# Antibody design against a DUF2555 domain-containing protein

The target is a DUF2555 domain-containing protein from Prochlorococcus.

Target sequence: MKFISENQISAELVNSFDEEMTIELAKRLEEDNYNTPFDGLKDWHLLRALAINRPELTTNYIHLLDQEPFDEN

Starting antibody Fv, with each chain numbered sequentially: VH: QVQLVESGGGLVKPGGSLRLSCAASGFTLGDHWTSWVRQAPGKGLEWVGRINLKKNGGTTDYAAPVKGRFTFSRDDSKNTLYLQMSSLKTEDTALYYCTTQSFKPGRPPTIKSYWGQGTLVTVSS VL: DIQMTQSPSSLSASVGDRVTITCRASQSIDKGLNWYQQKPGKAPKFLIYAASTLAGGVPSRFRGSGSGTDFTLTISSLQPEDFATYYCQQIYTVRWTFGQGTKVEIK

A model of the two together, with the target as the first chain:
Amino acid sequence: MKFISENQISAELVNSFDEEMTIELAKRLEEDNYNTPFDGLKDWHLLRALAINRPELTTNYIHLLDQEPFDEN
Amino acid sequence: QVQLVESGGGLVKPGGSLRLSCAASGFTLGDHWTSWVRQAPGKGLEWVGRINLKKNGGTTDYAAPVKGRFTFSRDDSKNTLYLQMSSLKTEDTALYYCTTQSFKPGRPPTIKSYWGQGTLVTVSS
Amino acid sequence: DIQMTQSPSSLSASVGDRVTITCRASQSIDKGLNWYQQKPGKAPKFLIYAASTLAGGVPSRFRGSGSGTDFTLTISSLQPEDFATYYCQQIYTVRWTFGQGTKVEIK
Repeated sequence: MKFISENQISAELVNSFDEEMTIELAKRLEEDNYNTPFDGLKDWHLLRALAINRPELTTNYIHLLDQEPFDEN
Repeated sequence: QVQLVESGGGLVKPGGSLRLSCAASGFTLGDHWTSWVRQAPGKGLEWVGRINLKKNGGTTDYAAPVKGRFTFSRDDSKNTLYLQMSSLKTEDTALYYCTTQSFKPGRPPTIKSYWGQGTLVTVSS
Repeated sequence: DIQMTQSPSSLSASVGDRVTITCRASQSIDKGLNWYQQKPGKAPKFLIYAASTLAGGVPSRFRGSGSGTDFTLTISSLQPEDFATYYCQQIYTVRWTFGQGTKVEIK
């Protein structure tokens, strides 16, 4: 199984994404019902990597990366 | 101000029952995974279980030592999580914490962790 | 379940010392590791998440590092308020597990 983390987001993984995979990623981030918060953090960084390297896939999902700044602590 | 307050601890005999409460303020409890973690006197932290978000049906997971004896429930109108304990054993003696940990998407993305101060359960004959 | 083993179980140090605590997972947990500080009679205080990211309000003398199975918490210059017990916690799976704790005592 391919794990997605800050240290394991490879060009290989990013280049393997298609529109359907990106829709599912965005859906997981939108729903925000992850089993662990670590999974949410991993998906966020993957979407960010896609936005940088495959912007054609992420045009409609940038709002998931640019939410209001966290204002606590 | 996010706050979690546990209550309901006390002294109980083996085989007995007790209900703990975790009252939340400053956020909606049913929108987050919430866990119970316990700490026996002089010992480390031990996960007891967790309850899922309201929108996911409030499903629960329990640690093996307590499965079948402990039951979580949530009253959304009171923003309160309950831990019903039954068939209590001396090894259940611990300070019981209610805690939540959540992913916060933002710039930068973060993980937040909130804990109550705990409520003490003593199981002794 | 994933076993978390901390080392050492206790240590003695002086104010100003550099302190290193390690945590080893029984299988890879990527960067799914938190660190907590706990003082007697208090709830655990969230220090570090995702192995290396400081929680809000945590002093920069605390540093986390590692990935996979081996993780380190370092305090670069120990302060009086840092004498406490430290726990690692894996959050890679839904069934959280904690290290047994490392007590940092005044020498």

All structures and binding effects described here, however plausible, are computed rather than measured.

## Heavy-chain loops H2 and H3

Following heavy Lys55→Leu in trial 1, the binder is predicted to bind about as tightly as the starting design, which remains the template (the best design so far). The lysine hydrogen-bonds to the backbone of target Glu31, which leucine only grazes. Heavy Asn52 gains a hydrogen bond to target Asn35, possibly offsetting the loss.

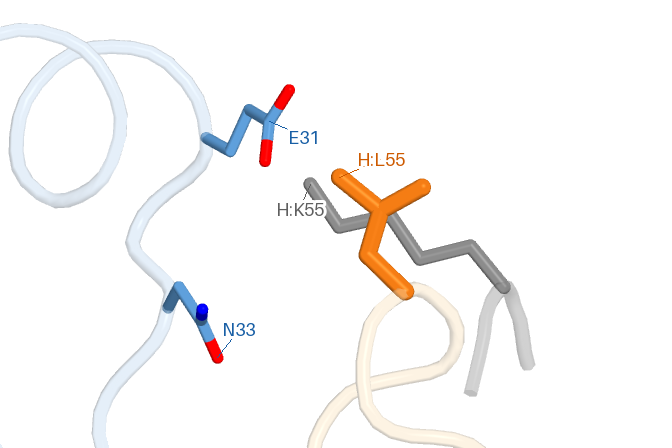
Heavy Lys55→Leu near target Glu31 and Asn33, with the old side chain gray, the new one orange and target residues blue. Dashes in these pictures mark polar contacts in a single prediction; the text counts only contacts that most of the models share.

With heavy Ser102→Arg + heavy Arg107→Asn in trial 2, the complex is expected to be more stable, and this variant becomes the template. Where the serine only brushes target Pro37, Arg102 forms a salt bridge with target Asp32 and rests against target Phe70. Position 107 gives up its salt bridge to target Asp66, but the shorter asparagine lies against both that residue and target Trp44. Heavy Lys104 also gains a salt bridge to target Glu72. Positive charge seems better placed on this acidic surface, though neither mutation can be credited alone.

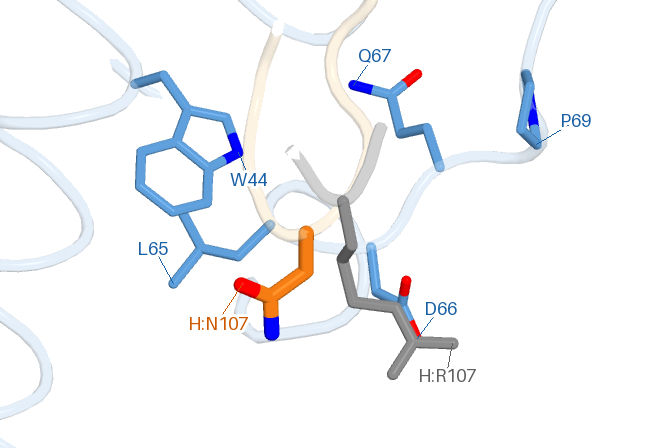
Heavy Arg107→Asn beside target Trp44, Leu65, Asp66, Gln67 and Pro69.

After heavy Pro105→Ala in trial 3, the modelled binder holds the target about as strongly as before, and the template is unchanged. Both residues touch target Gln67 and make a backbone-to-backbone hydrogen bond with it, so the proline ring appears dispensable. Heavy Lys55 loses contact with target Asp32 at no evident cost.

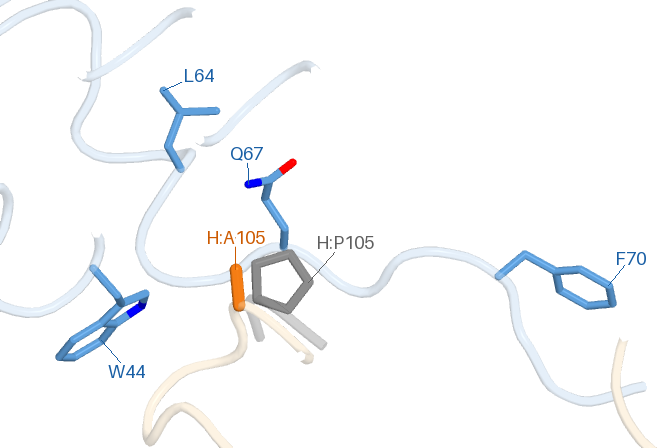
Heavy Pro105→Ala with target Trp44, Leu64, Gln67 and Phe70.

## Around target Pro37, Phe38 and Leu41

The heavy Lys112→Arg + light Tyr49→Asn variant of trial 4 looks, in prediction, like a far worse binder than the template and is dropped. Heavy Lys112 has no steady target contact, and the arginine just reaches target Glu72. Light Tyr49, a framework residue, covers target Leu41, a contact the small, polar asparagine does not keep. Among several shifts in the heavy loops, the salt bridge from heavy Lys104 to target Glu72 also disappears. Uncovering the leucine is a plausible cause, but the two mutations are not tested separately.

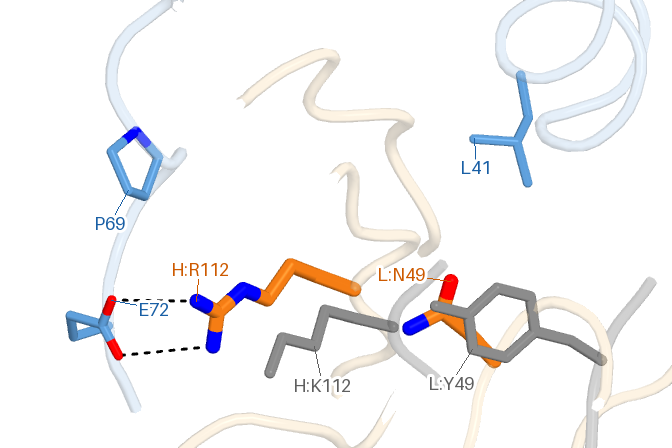
Heavy Lys112→Arg + light Tyr49→Asn with target Leu41, Pro69 and Glu72.

Following light Ile91→Phe in trial 5, the binder is predicted to bind more tightly, and the mutation joins the template. Isoleucine contacts target Phe38, while phenylalanine spans both Phe38 and target Pro37. The broad aromatic face probably fits these neighboring rings better. Light Trp96 loses its contact with target Pro37, and heavy Arg50 gains a hydrogen bond to target Asn35.

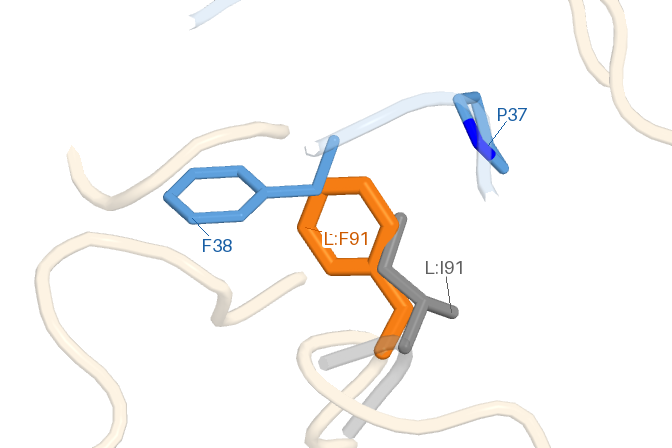
Light Ile91→Phe beside target Pro37 and Phe38.

## The heavy H3 loop and its surroundings

Assuming the new template acquires heavy Pro105→Ala in trial 6, the computed complex is about as stable as before. Alanine again preserves the contact and backbone hydrogen bond with target Gln67, suggesting that the main chain matters more than the side chain here. Proline stays.

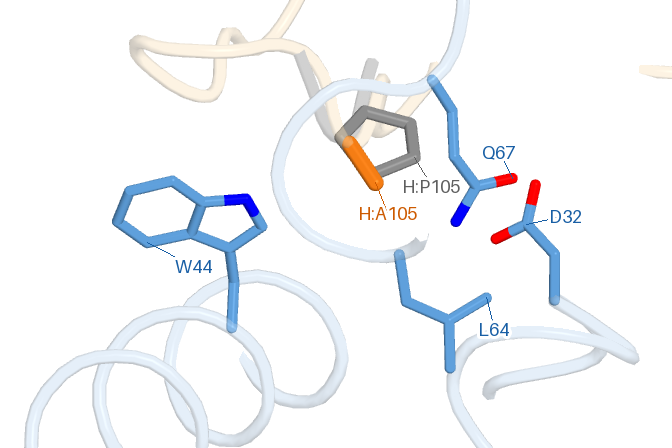
Heavy Pro105→Ala with target Asp32, Trp44, Leu64 and Gln67.

After heavy Pro108→Glu in trial 7, the modelled binder holds the target more weakly, so the mutation is set aside. The proline has no steady target contact, and glutamate only skims target Pro69, yet the surrounding contacts rearrange. Heavy Gly106 and Asn107 gain backbone hydrogen bonds to target Leu64 and Leu65, respectively, while heavy Phe103 leaves target Trp44 and heavy Pro105 loses its bond to target Gln67. Proline may hold the loop in shape, and added negative charge may also be unwelcome near an acidic target.

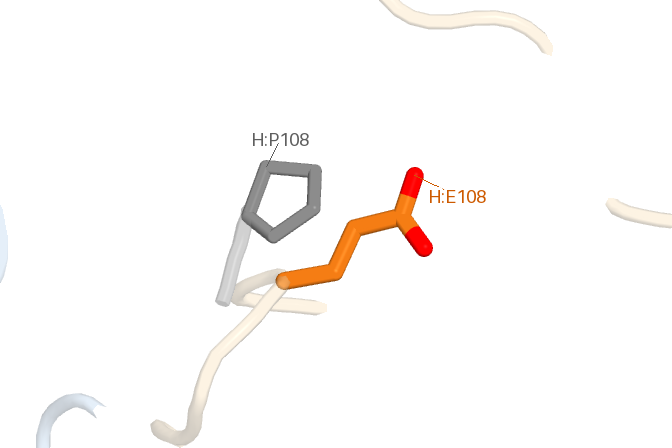
Heavy Pro108→Glu, with no target residue close enough to be drawn.

The heavy Gly106→Leu + light Phe91→Tyr variant of trial 8 is predicted to be a worse binder than the template and is not kept. Heavy Leu106 retains glycine's backbone hydrogen bond to target Trp44 and adds contact with target Pro69. Light Tyr91 meets target Pro37 and Phe38 just as phenylalanine does. These contacts explain neither the decline nor which mutation causes it.

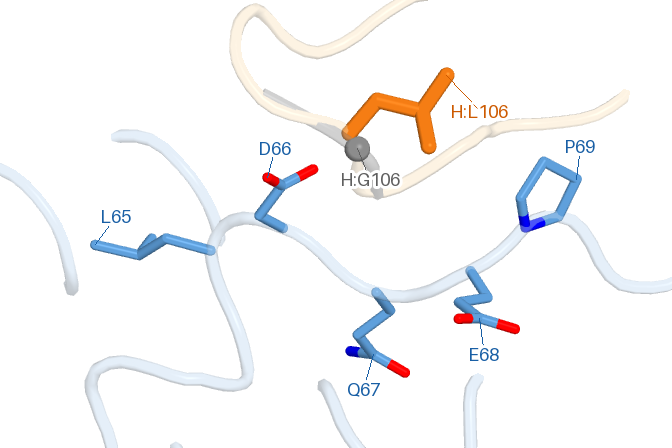
Heavy Gly106→Leu beside the target stretch from Leu65 to Pro69.

Following heavy Asn107→Val in trial 9, the binder is expected to bind far less tightly, and asparagine stays. Asparagine sits against target Trp44 and Asp66, whereas valine keeps only a faint touch on Trp44. The backbone hydrogen bonds from heavy Pro105 to target Gln67 and from heavy Gly106 to target Trp44 both vanish. Unlike asparagine and the original arginine, valine is nonpolar and branches next to the backbone, which may distort this turn.

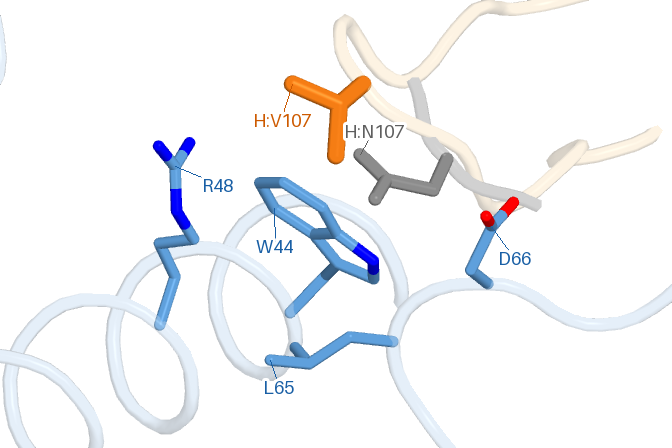
Heavy Asn107→Val with target Trp44, Arg48, Leu65 and Asp66.

With heavy Pro109→Leu in trial 10, the computed complex is far less stable, and the template stands. Proline nestles against target Leu41 and Trp44. The leucine variant cannot be placed on the target with confidence, so its contacts are unknown, but hydrophobic character alone seems insufficient.

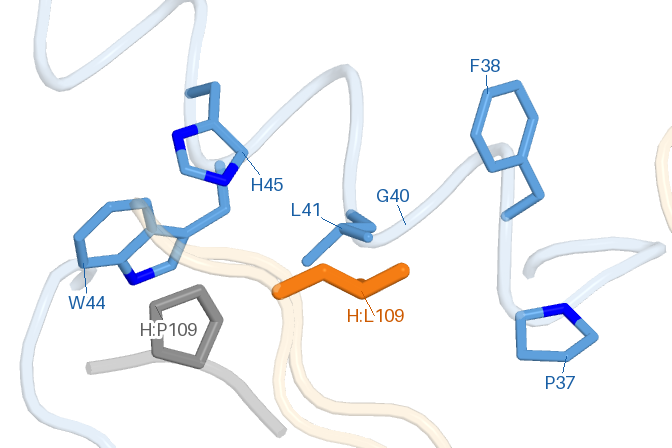
Heavy Pro109→Leu laid onto the earlier design's pose, near target Pro37, Phe38, Leu41, Trp44 and His45.

After heavy Pro109→Trp in trial 11, predicted binding is far weaker, and the mutation is discarded. No reliable bound arrangement emerges here either. The bulky indole may not fit where proline meets target Leu41 and Trp44, and it cannot restrain the backbone as proline does.

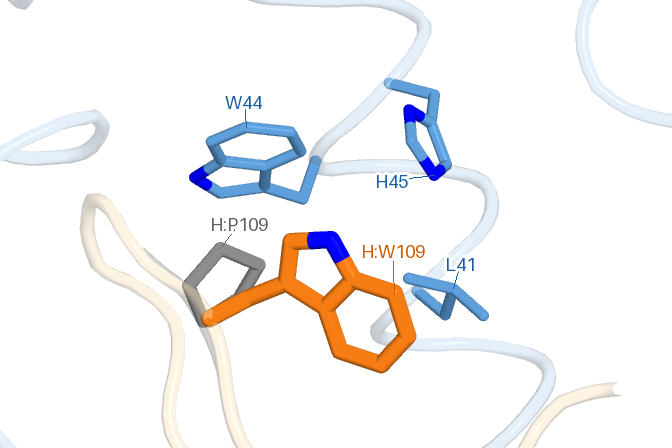
Heavy Pro109→Trp with target Leu41, Trp44 and His45.

The heavy Pro109→Lys variant of trial 12 looks, in the model, like a far worse binder than the template, which keeps its proline. Its position on the target is likewise uncertain. Since aliphatic, aromatic and charged replacements all fare badly, the likely requirement is proline's compact ring and fixed backbone geometry.

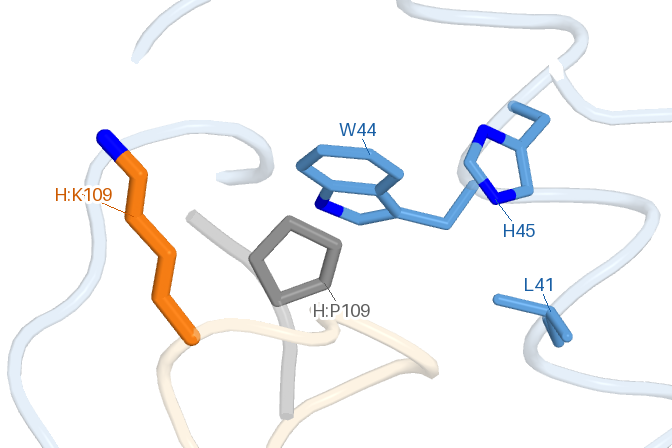
Heavy Pro109→Lys with target Leu41, Trp44 and His45.

Following heavy Gly106→Phe + light Lys31→Ser in trial 13, the binder is predicted to bind about as tightly as the template, and neither mutation is adopted. Heavy Phe106 keeps the backbone hydrogen bond to target Trp44 and adds contact with target Pro69, while light Ser31 loses most of lysine's contact with target Phe38. Heavy Phe27 and Arg102 now reach target Asn73, and heavy Pro109 reaches target His45. Gains and losses may cancel. Bulk at heavy 106 can apparently be accommodated, which casts suspicion on light Tyr91 in trial 8 without isolating it.

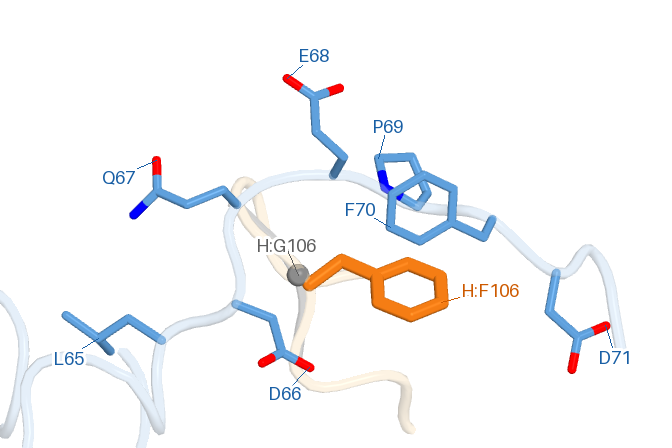
Heavy Gly106→Phe beside the target stretch from Leu65 to Asp71.

## Light loops L1 and L3, heavy loops H1 and H3

Assuming the binder acquires light Ile29→Thr in trial 14, the complex is expected to be about as stable as before, so the template is retained. Isoleucine's marginal contact with target Phe38 disappears, and heavy Phe103 picks up target Tyr34. Light position 29 seems to contribute little directly.

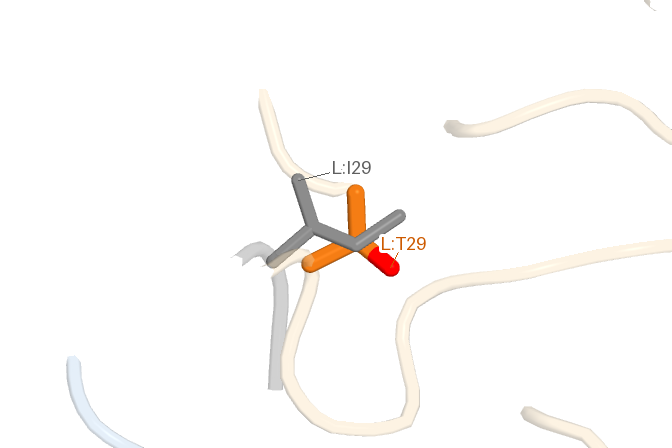
Light Ile29→Thr, with no target residue close enough to be drawn.

After heavy Phe103→Tyr + light Ser28→Ile in trial 15, the modelled binder holds the target more weakly, and both mutations are left behind. Heavy Phe103 lies against target Pro37, Gly40, Leu41 and Trp44, and tyrosine keeps all but Trp44. Light Ile28 loses serine's contact with target Glu6, and heavy Pro105 loses its backbone bond to target Gln67. A hydroxyl in this largely nonpolar site could displace the loop, though the light-chain mutation may share responsibility.

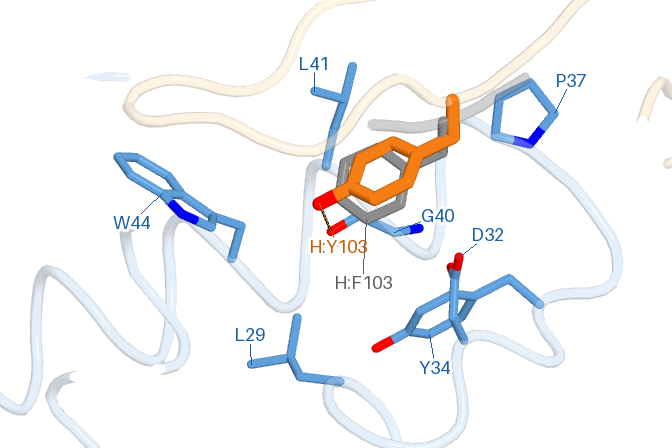
Heavy Phe103→Tyr among target Leu29, Tyr34, Pro37, Gly40, Leu41 and Trp44.

The heavy Gly26→Phe variant of trial 16 is predicted to be neither a clearly better nor a clearly worse binder, and glycine stays. Glycine only grazes target Asn73 at the chain's end, and the phenyl ring finds no lasting partner on the target.

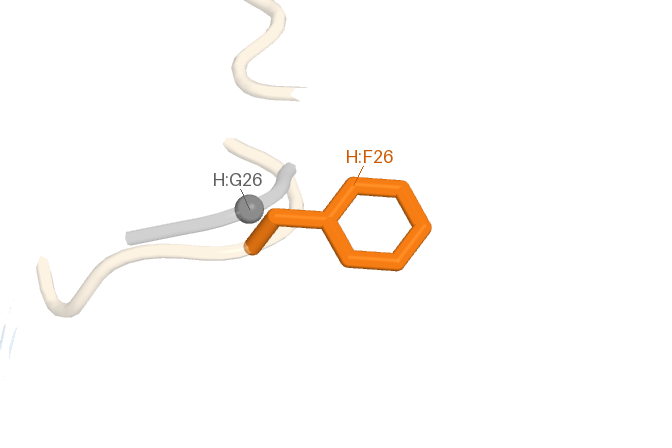
Heavy Gly26→Phe, with no target residue close enough to be drawn.

Following light Trp96→Tyr in trial 17, the binder is expected to bind more tightly, and the mutation is carried forward. Tryptophan has no steady target contact in the template, while tyrosine just reaches target Thr36 and Pro37. Heavy Asn56 gains a hydrogen bond to the backbone of target Asp32, heavy Gly106 gains a backbone bond to target Gln67, and light Val94 meets target Asn35. Meanwhile, heavy Arg50 and Asn52 lose hydrogen bonds to target Asn35, as does heavy Lys55 to the backbone of target Asp32. The smaller ring may let the loops settle better, but this exchange of contacts gives no clear explanation.

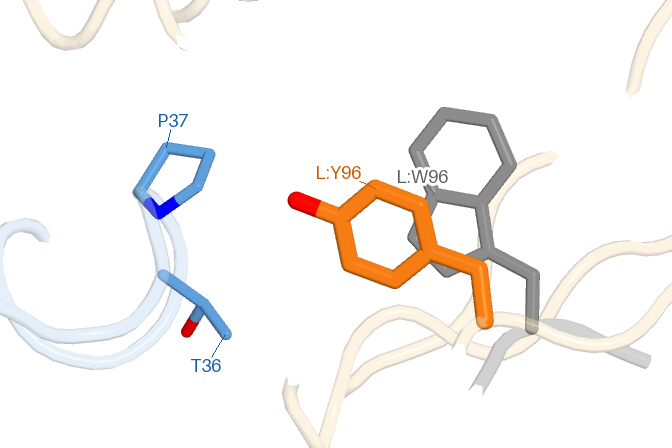
Light Trp96→Tyr beside target Thr36 and Pro37.

## What the predictions favor

The best design carries heavy Ser102→Arg + heavy Arg107→Asn + light Ile91→Phe + light Trp96→Tyr. It is predicted to bind far better than the starting design, with moderate confidence in the modelled interface.

Final sequence: VH: QVQLVESGGGLVKPGGSLRLSCAASGFTLGDHWTSWVRQAPGKGLEWVGRINLKKNGGTTDYAAPVKGRFTFSRDDSKNTLYLQMSSLKTEDTALYYCTTQRFKPGNPPTIKSYWGQGTLVTVSS VL: DIQMTQSPSSLSASVGDRVTITCRASQSIDKGLNWYQQKPGKAPKFLIYAASTLAGGVPSRFRGSGSGTDFTLTISSLQPEDFATYYCQQFYTVRYTFGQGTKVEIK

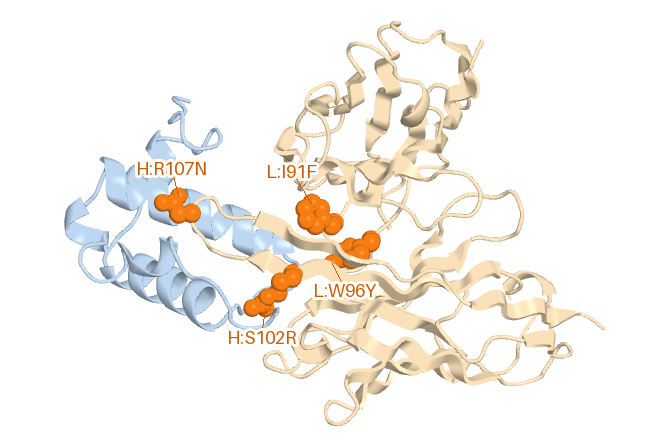
The whole final complex, with the target pale blue, the binder pale orange and side chains that differ from the start as orange spheres.

The predictions favor close nonpolar cover over target Pro37, Phe38, Leu41 and Trp44. Phenylalanine at light 91 serves the first pair, and heavy Phe103 and Pro109 meet the second. Tyrosine is preferred to tryptophan at light 96, and light Tyr49 is probably worth keeping.

Around that core, they favor heavy Arg102, paired in the final model with target Asp32 and Asp71, together with the small, polar heavy Asn107. Heavy Trp33, Arg50 and Asn56 hydrogen-bond to the target backbone between Asp32 and Asn35, though none is tested by mutation. The H3 loop appears to need a shape that lets heavy 105 and 106 make backbone hydrogen bonds to target Gln67 and Trp44.

The changes to avoid are replacing heavy Pro109, valine at heavy 107 and glutamate at heavy 108. Tyrosine at heavy 103 or light 91 is suspect, but only from paired mutations. Heavy 26, 55 and 105 and light 29 tolerate the substitutions tried, with no predicted gain.